# Fitting a nanobody to a TfoX N-terminal domain

A protein surface that mixes charged side chains, nonpolar patches and exposed backbone poses a difficult chemical problem. A binder must cover the nonpolar parts while replacing the hydrogen bonds that polar groups lose when water is displaced. The target here, a TfoX N-terminal domain-containing protein from Hyphomicrobiales, presented such a surface across its strands, loops and a helix. All structures and outcomes described below were computed, not measured.

Target sequence: MDADGIREVFAEIMPVRVRRMFGGHGIYDGETMFALEAGGEIYLKVDTQTESHFVAVGAAPFTYSRNGEPFAMSYWRLPDEAFDDGEALRAWTALALAAARRVVRPVRRRASPVRARLP

Starting nanobody (VHH) sequence: QVQLVESGGGVVQPGRSLRLSCAASGFTLGLWNMGWYRQAPGKQRELVASIGAFGGSTYYADSVKGRFTISRDNSKNTMYLQMNSLKPEDTAVYYCAKAEHIFDPDGADVWGQGTQVTVSS

The two are predicted to dock like this:
């Protein structure tokens, strides 16, 4: 899915900023990454306060392989109902935004400038 | 509300064993990447062992491979670290954590308060 396709998914509920990432795209509300796209699927930020909503519908996290080891990210698949129902999309996106805004992002200081950290 | 509580630390002689427990509340431990970290006085916190979300892969620091075993009991919402053949170099405060990025301790978002392990004759 390209950046224009991603913007179109969210167009009914909010504008999003889309940045290319290795293997897909990061999806932002301003500077806050609340979702990602990989392989044509959209995954929403989840945390301990919102996990039960995603478990209830059987959503699973985005998983990638590093050196042959599978690793799950804290982004879980957007339920299919959201693509045909703007109210559902709004509700799921609100959960993702709340989780993303709760993330504390420490700035790691080194001899180099501060860098943005992907989740 | 969301909490991790470590237990099982203590003072033991070299060569003995300890089992650390990490009880989680306010979230489902098995849904997340979890790790054990340790910090000795004057040293940086280091990853000791990790276990991946959804029964994912385990990782061990080279210094503990073959001696330490990480495990999880989802029915008790608890993670464990079995520490065998303890050495004085294992002396540290041990922390469990819910980690976004396993290899970056600054990336963890829920930490326990720690349990002291002291290995000394």

Residues are numbered sequentially along each chain, without an antibody numbering scheme. In each round, a variant of the binder was ranked against the template, the best design up to that point. The mutations lay in its binding loops, CDR1, CDR2 and CDR3.

## CDR3 and the contacts around the target helix

Round 1 made H101F+F103E in CDR3. His101 had grazed target Arg117, and Phe103 had no stable partner. According to the prediction, the pair made the binder better at holding the target, and the variant became the template. The pose shifted, and Glu103 packed against target Arg66 and formed a salt bridge with it, while Phe101 found no lasting contact. The charge pairing was a plausible contributor, although neither mutation was tested alone.

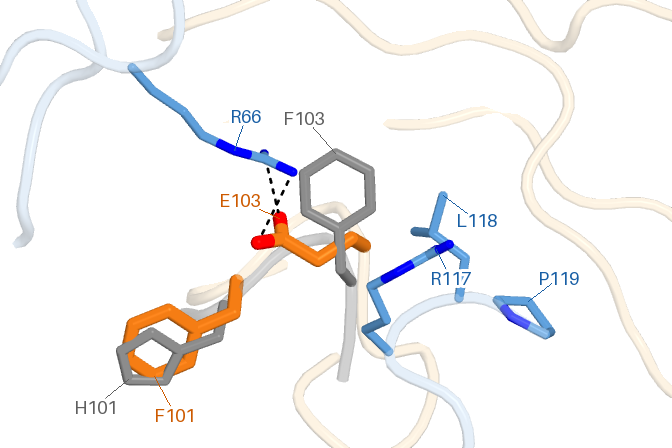
H101F+F103E near target Arg66 and Arg117, with old side chains in gray, new ones in orange and target residues in blue. Each close-up shows one of several predicted models, with close polar atoms joined by dashes; the text follows the consensus of the predictions, so the two can differ.

Round 2 combined L31I+D106E. Leu31 in CDR1 had rested against target Glu51, Val55 and Trp76, while Asp106 in CDR3 brushed target Arg105. Predicted engagement was comparable to that of the template, which was retained. In a shifted pose, Ile31 kept target Glu51 and Trp76 but lost Val55, and Glu106 just reached target Arg117. A hydrophobic side chain of equal size apparently preserved enough packing.

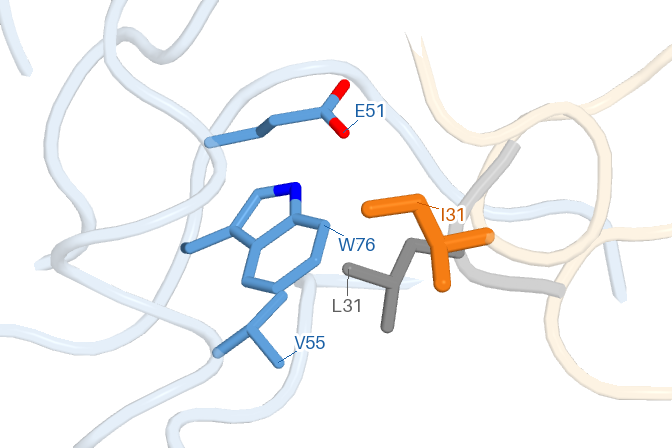
L31I beside target Glu51, Val55 and Trp76.

Round 3, L31R+S57T, changed the same leucine along with Ser57 of CDR2, which lay against target Glu69. Introducing the pair greatly decreased predicted affinity. No reliable pose emerged. Arginine may have suited the largely nonpolar patch poorly, despite the nearby glutamate, or threonine's extra methyl group may have crowded CDR2.

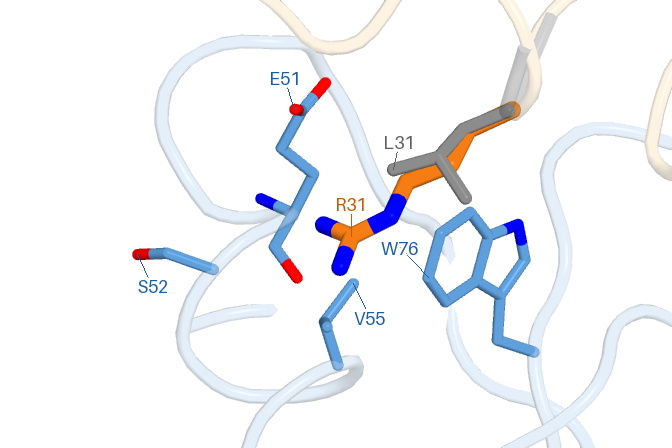
L31R laid onto the template pose, near target Glu51, Val55 and Trp76.

Round 4 tested D106E alone, lengthening the side chain that had brushed target Arg105. It was predicted to be a roughly neutral change, and the template stood. The pose shifted, leaving Glu106 without a regular partner. Either acid seemed acceptable here, which suggested that L31I had also been close to neutral.

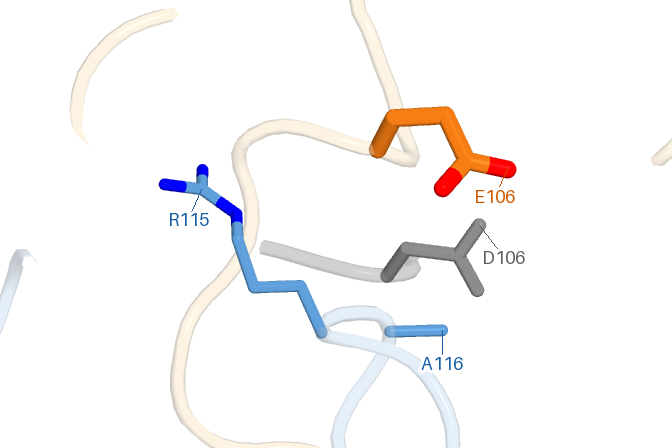
D106E with target Arg115 and Ala116.

Round 5 made F27E+D106N. Phe27 in CDR1 had packed against target Thr48, and Asp106 had its marginal contact with target Arg105. In the model, these mutations strongly disfavored binding. The binder could not be placed with confidence. Exchanging an aromatic ring for a carboxylate near target Asp47 and Glu51 could have cost packing and added repulsion, but D106N may have shared responsibility.

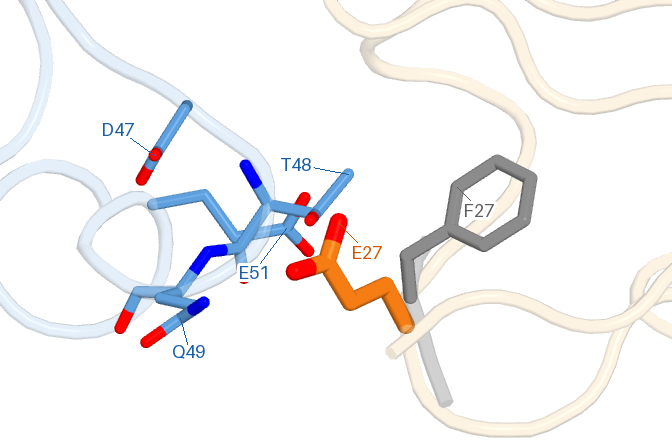
F27E laid onto the template pose, near target Asp47, Thr48 and Glu51.

Round 6 made Y59P+E100Q. Tyr59 in CDR2 had no consistent contact, whereas Glu100 in CDR3 formed a salt bridge with target Lys45 and a hydrogen bond to target Ser74. Given these mutations, binding was expected to be much diminished. The pose was uncertain. Glutamine could not supply the charge for a salt bridge, and proline might have distorted the binder's backbone; either could have explained the loss.

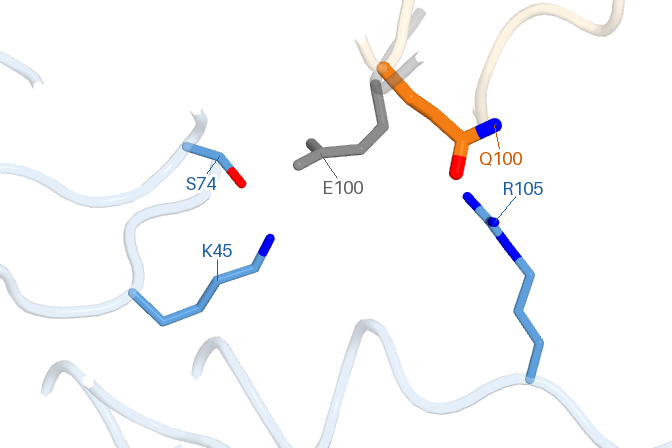
E100Q overlaid on the template pose, with target Lys45, Ser74 and Arg105.

Round 7 made K98G+D106R in CDR3, where Lys98 had leaned on target Thr48 and Asp106 had skimmed target Arg105. According to the prediction, the binder became far worse at holding the target. It had no convincing pose. Glycine may have removed support at the base of the loop, while the charge reversal may have been unwelcome beside an arginine-rich stretch of the target.

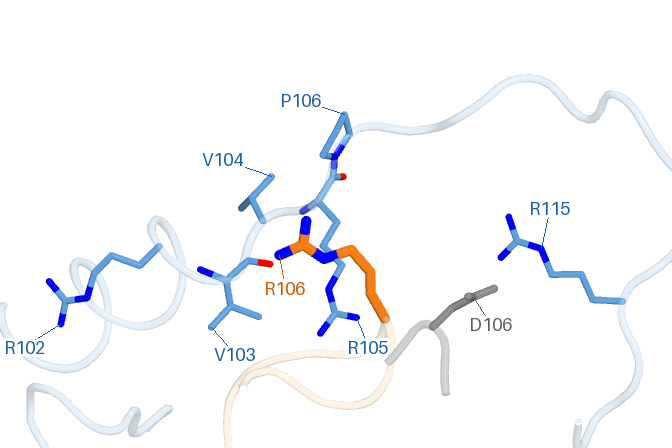
D106R overlaid on the template pose, near target Arg102, Arg105 and Arg115.

## The tip of CDR2 and the neighboring loops

Round 8 introduced G55S at a CDR2 position with no stable target contact. Predicted engagement improved, and this variant became the template. As the pose shifted, Ser55 lightly touched target Pro70, and binder Ser57 lost its packing against target Glu69. These contacts did not readily explain the gain. Serine, being less flexible than glycine, may have favored a useful loop shape.

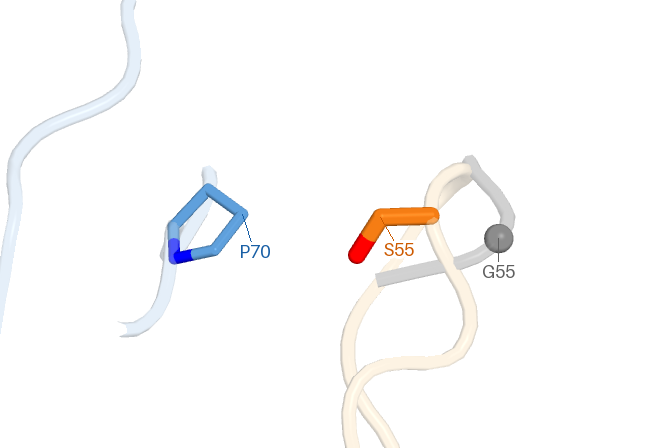
G55S beside target Pro70.

Round 9 combined F54L+D106N. Phe54 in CDR2 had packed against target Pro61 and Trp76, while Asp106 now had no regular partner. Introducing the pair sharply decreased computed affinity. In the altered pose, Leu54 retained only target Pro61, Asn106 grazed target Arg115, and binder Trp32 gained packing against target Glu51. Losing the contact between aromatic rings was a likely cost, though its effect could not be separated from that of D106N.

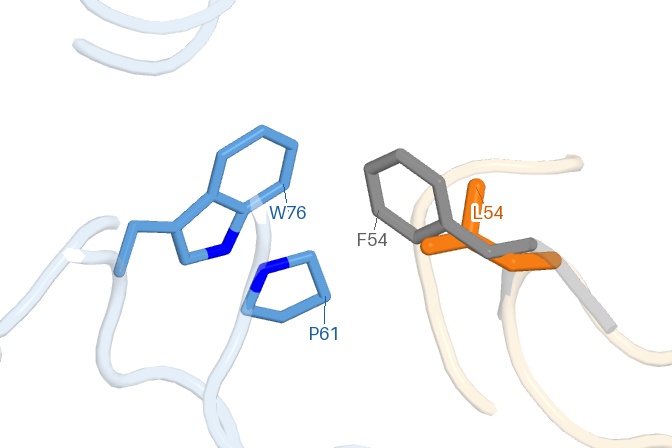
F54L beside target Pro61 and Trp76.

Round 10 used F27N alone to replace the ring resting on target Thr48. The prediction marked this as a far worse binder. No dependable pose was found. Since asparagine is uncharged, the loss did not require charge repulsion; the ring probably mattered for covering the threonine, shaping CDR1, or both.

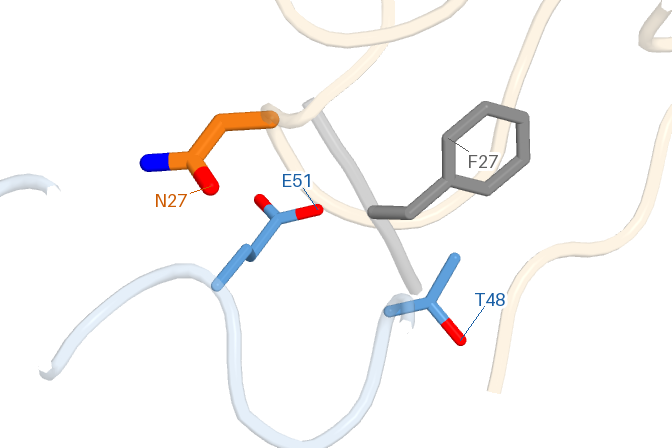
F27N laid onto the template pose, with target Thr48 and Glu51.

Round 11 made D109A in CDR3, at an aspartate with no persistent target contact. In the model, the mutation strongly disfavored binding. The pose moved, and Ala109 likewise lacked a partner, so direct contacts offered no explanation. The aspartate may have helped organize CDR3 from within.

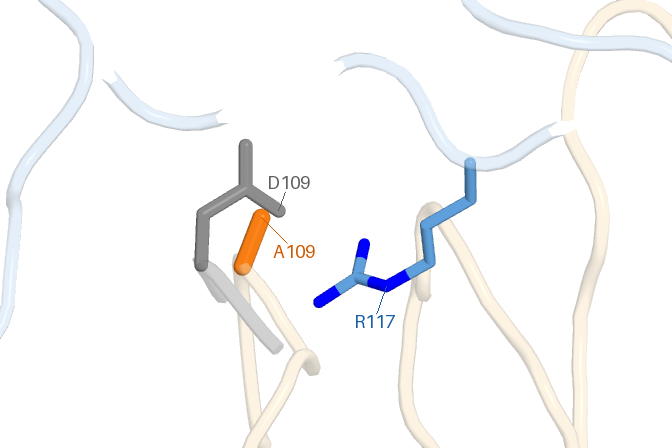
D109A shown with target Arg117.

Round 12 made L31Q+N33V in CDR1. Leu31 had covered target Glu51, Val55 and Trp76, and Asn33 had hydrogen-bonded to the backbone of target Ala72. Given this pair, much weaker binding was expected. The complex could not be modelled reliably. Glutamine brought polarity to a packing position, and valine's side chain could not make a hydrogen bond, so both were plausible causes.

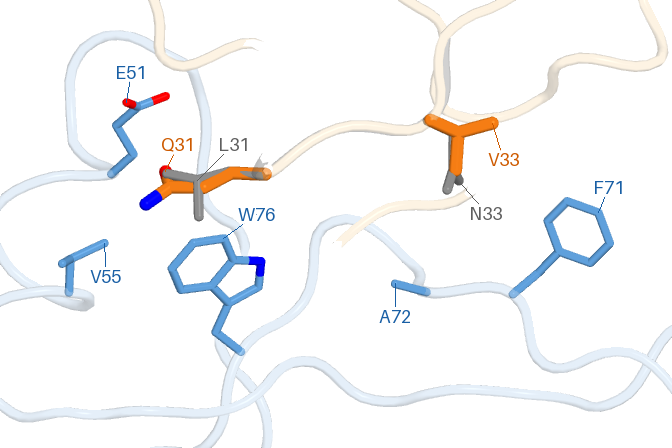
L31Q+N33V overlaid on the template pose, near target Val55, Ala72 and Trp76.

Round 13 made F27G+S50T. Phe27 had lain against target Thr48, and Ser50 in CDR2 had only slight contact with target Phe71. According to the prediction, the variant held the target far less well. Its placement was unresolved. The result agreed with the other replacements of Phe27, although S50T might also have contributed.

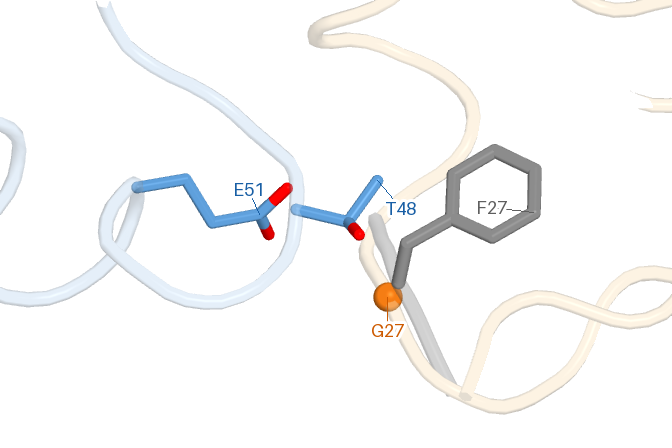
F27G laid onto the template pose, beside target Thr48 and Glu51.

Round 14 introduced A53G in CDR2, where alanine had grazed target Ala72. Predicted engagement was greatly improved, and the variant became the template. Gly53 itself still only grazed that residue, but the pose shifted. Binder Ser55 and Ser57 both gained hydrogen bonds to the backbone of target Pro70, and binder Trp32 gained packing against target Trp76. Removing a methyl group, or allowing backbone angles that alanine resists, probably let these other residues settle against the target.

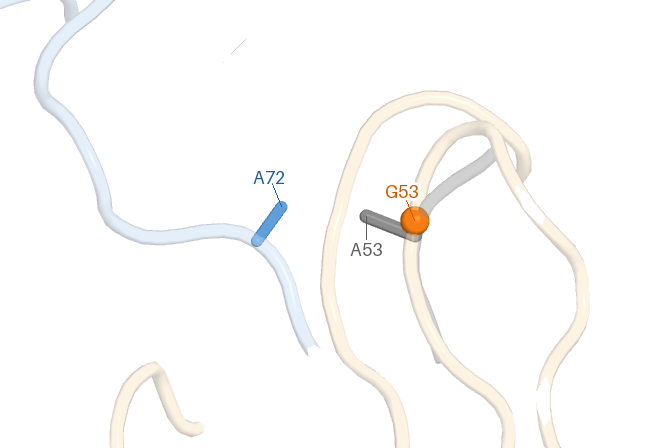
A53G beside target Ala72.

## The target strands facing CDR1 and CDR2

Round 15 made S57L. In this template, Ser57 hydrogen-bonded to target Glu69 and the backbone of target Pro70, and packed against target Pro70 and Phe71. Introducing leucine greatly decreased predicted affinity. No trustworthy pose remained. The larger side chain lacked a hydroxyl and probably fitted badly in this close, polar contact.

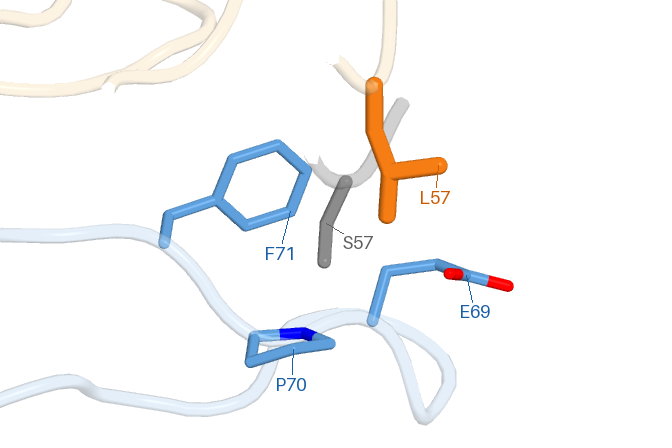
S57L with target Glu69, Pro70 and Phe71.

Round 16 combined N33L+Y59W. Asn33 had packed against target Phe71 and Ala72 while bonding to the latter's backbone. Tyr59 by now hydrogen-bonded to target Arg66 and lay against target Arg66 and Asn67. The variant was predicted to be a far worse binder. Its pose was uncertain. Loss of the asparagine amide, loss of the tyrosine hydroxyl and the bulk of tryptophan were all possible reasons.

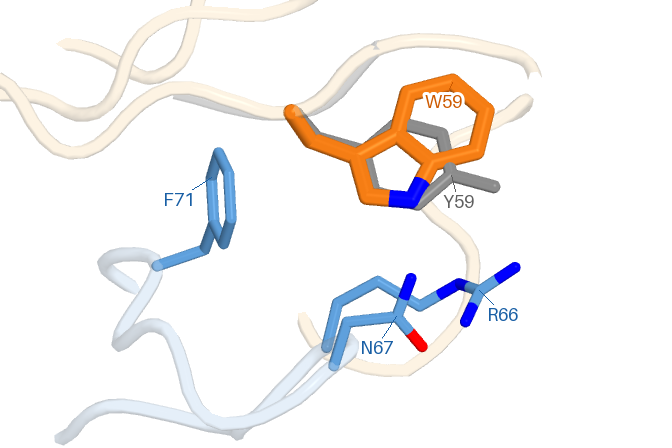
Y59W overlaid on the template pose, near target Arg66, Asn67 and Phe71.

Round 17 made F54I, replacing the ring that met target Pro61 and Trp76. In the model, this strongly disfavored binding. Ile54 still touched both residues, but binder Trp32 lost its packing against target Trp76, while binder Ser57 gained packing against target Glu69. Reaching the same partners was apparently insufficient. As round 9 had also suggested, a branched aliphatic group seemed a poor substitute for a flat ring.

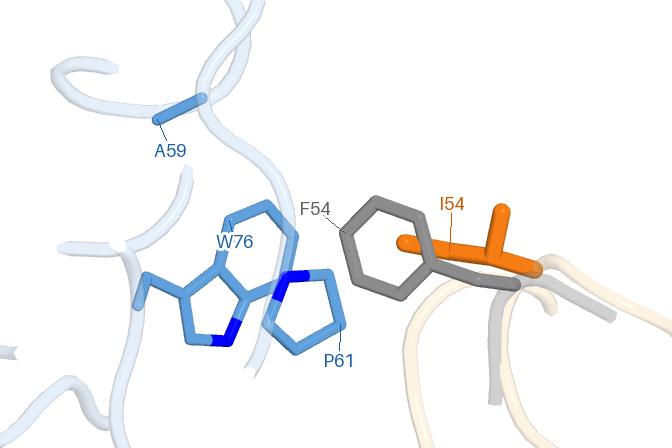
F54I beside target Ala59, Pro61 and Trp76.

Round 18 used N33Y to change the asparagine seated against target Phe71 and Ala72. Given this mutation, binding was expected to be greatly diminished. The binder could not be positioned reliably. Tyrosine was probably too large for the space and unable to reproduce the hydrogen bond to the target backbone.

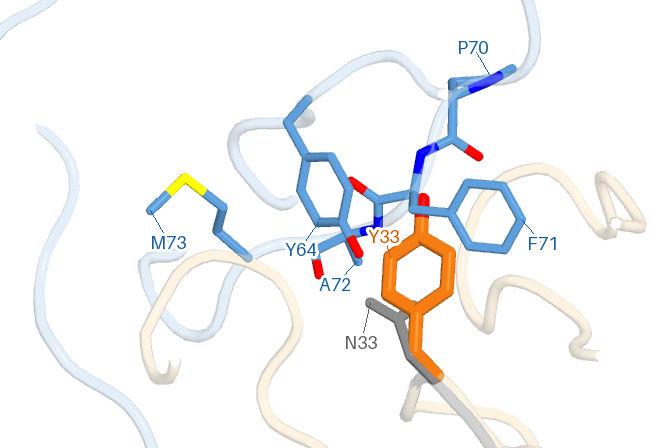
N33Y laid onto the template pose, near target Tyr64, Phe71 and Ala72.

Round 19 made N33D, exchanging the amide that bonded to target Ala72 for a carboxylate. According to the prediction, this made the binder far worse at holding the target. Again there was no credible pose. Aspartate is nearly the same size as asparagine, but it is charged and lacks the amide's hydrogen-bond donor. A need for a compact, neutral donor would fit every substitution tried at this position.

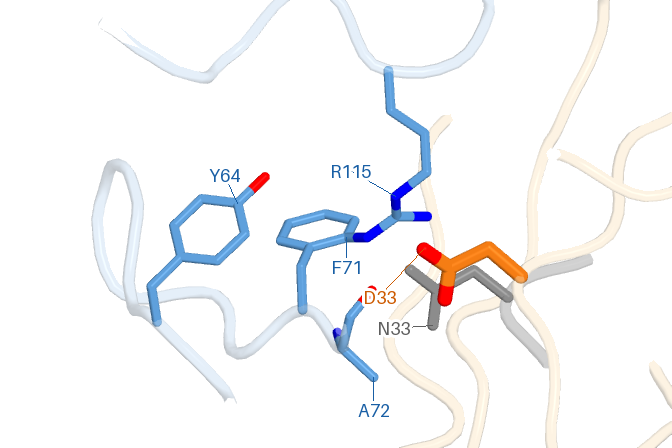
N33D with target Tyr64, Phe71 and Ala72.

## The assembled interface

The best design was the template from round 14, which carried A53G+G55S+H101F+F103E. It was predicted to bind far better than the starting nanobody, and its interface was modelled with confidence.

Final sequence: QVQLVESGGGVVQPGRSLRLSCAASGFTLGLWNMGWYRQAPGKQRELVASIGGFSGSTYYADSVKGRFTISRDNSKNTMYLQMNSLKPEDTAVYYCAKAEFIEDPDGADVWGQGTQVTVSS

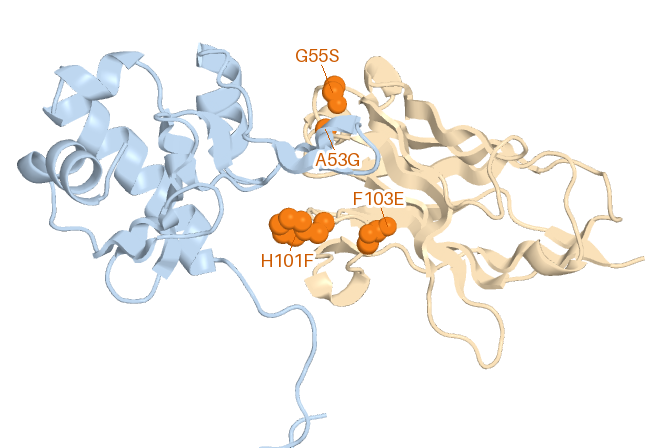
The whole final complex, with the target in pale blue, the binder in pale orange and side chains that differ from the start as orange spheres.

In CDR1, the predictions favored an aromatic Phe27 against target Thr48, leucine or probably isoleucine at position 31 beside target Trp76, and the neutral amide of Asn33 at the backbone of target Ala72. Binder Thr28 and Trp32 both hydrogen-bonded to target Glu51, but neither was varied.

In CDR2, they favored glycine at position 53, the ring of Phe54 against target Pro61 and Trp76, and small hydroxyl side chains at positions 55 and 57, within reach of the backbone of target Pro70. Binder Tyr59 extended this contact to target Arg66 and Asn67.

In CDR3, the evidence for contact positions came from paired mutations and was less decisive. The favored design kept Lys98 against target Thr48 and Glu100 bonded to target Ser74. It also placed Phe101 against target Tyr64 and Met73, and an acidic Glu103 opposite target Arg66.

The predictions argued against removing the binder's rings at positions 27 and 54, replacing Asn33, or putting a bulky nonpolar group at position 57. They also favored keeping binder Asp109 despite its lack of a steady partner. Overall, they favored aromatic cover over the target's nonpolar patches and compact hydrogen-bond donors along its exposed backbone.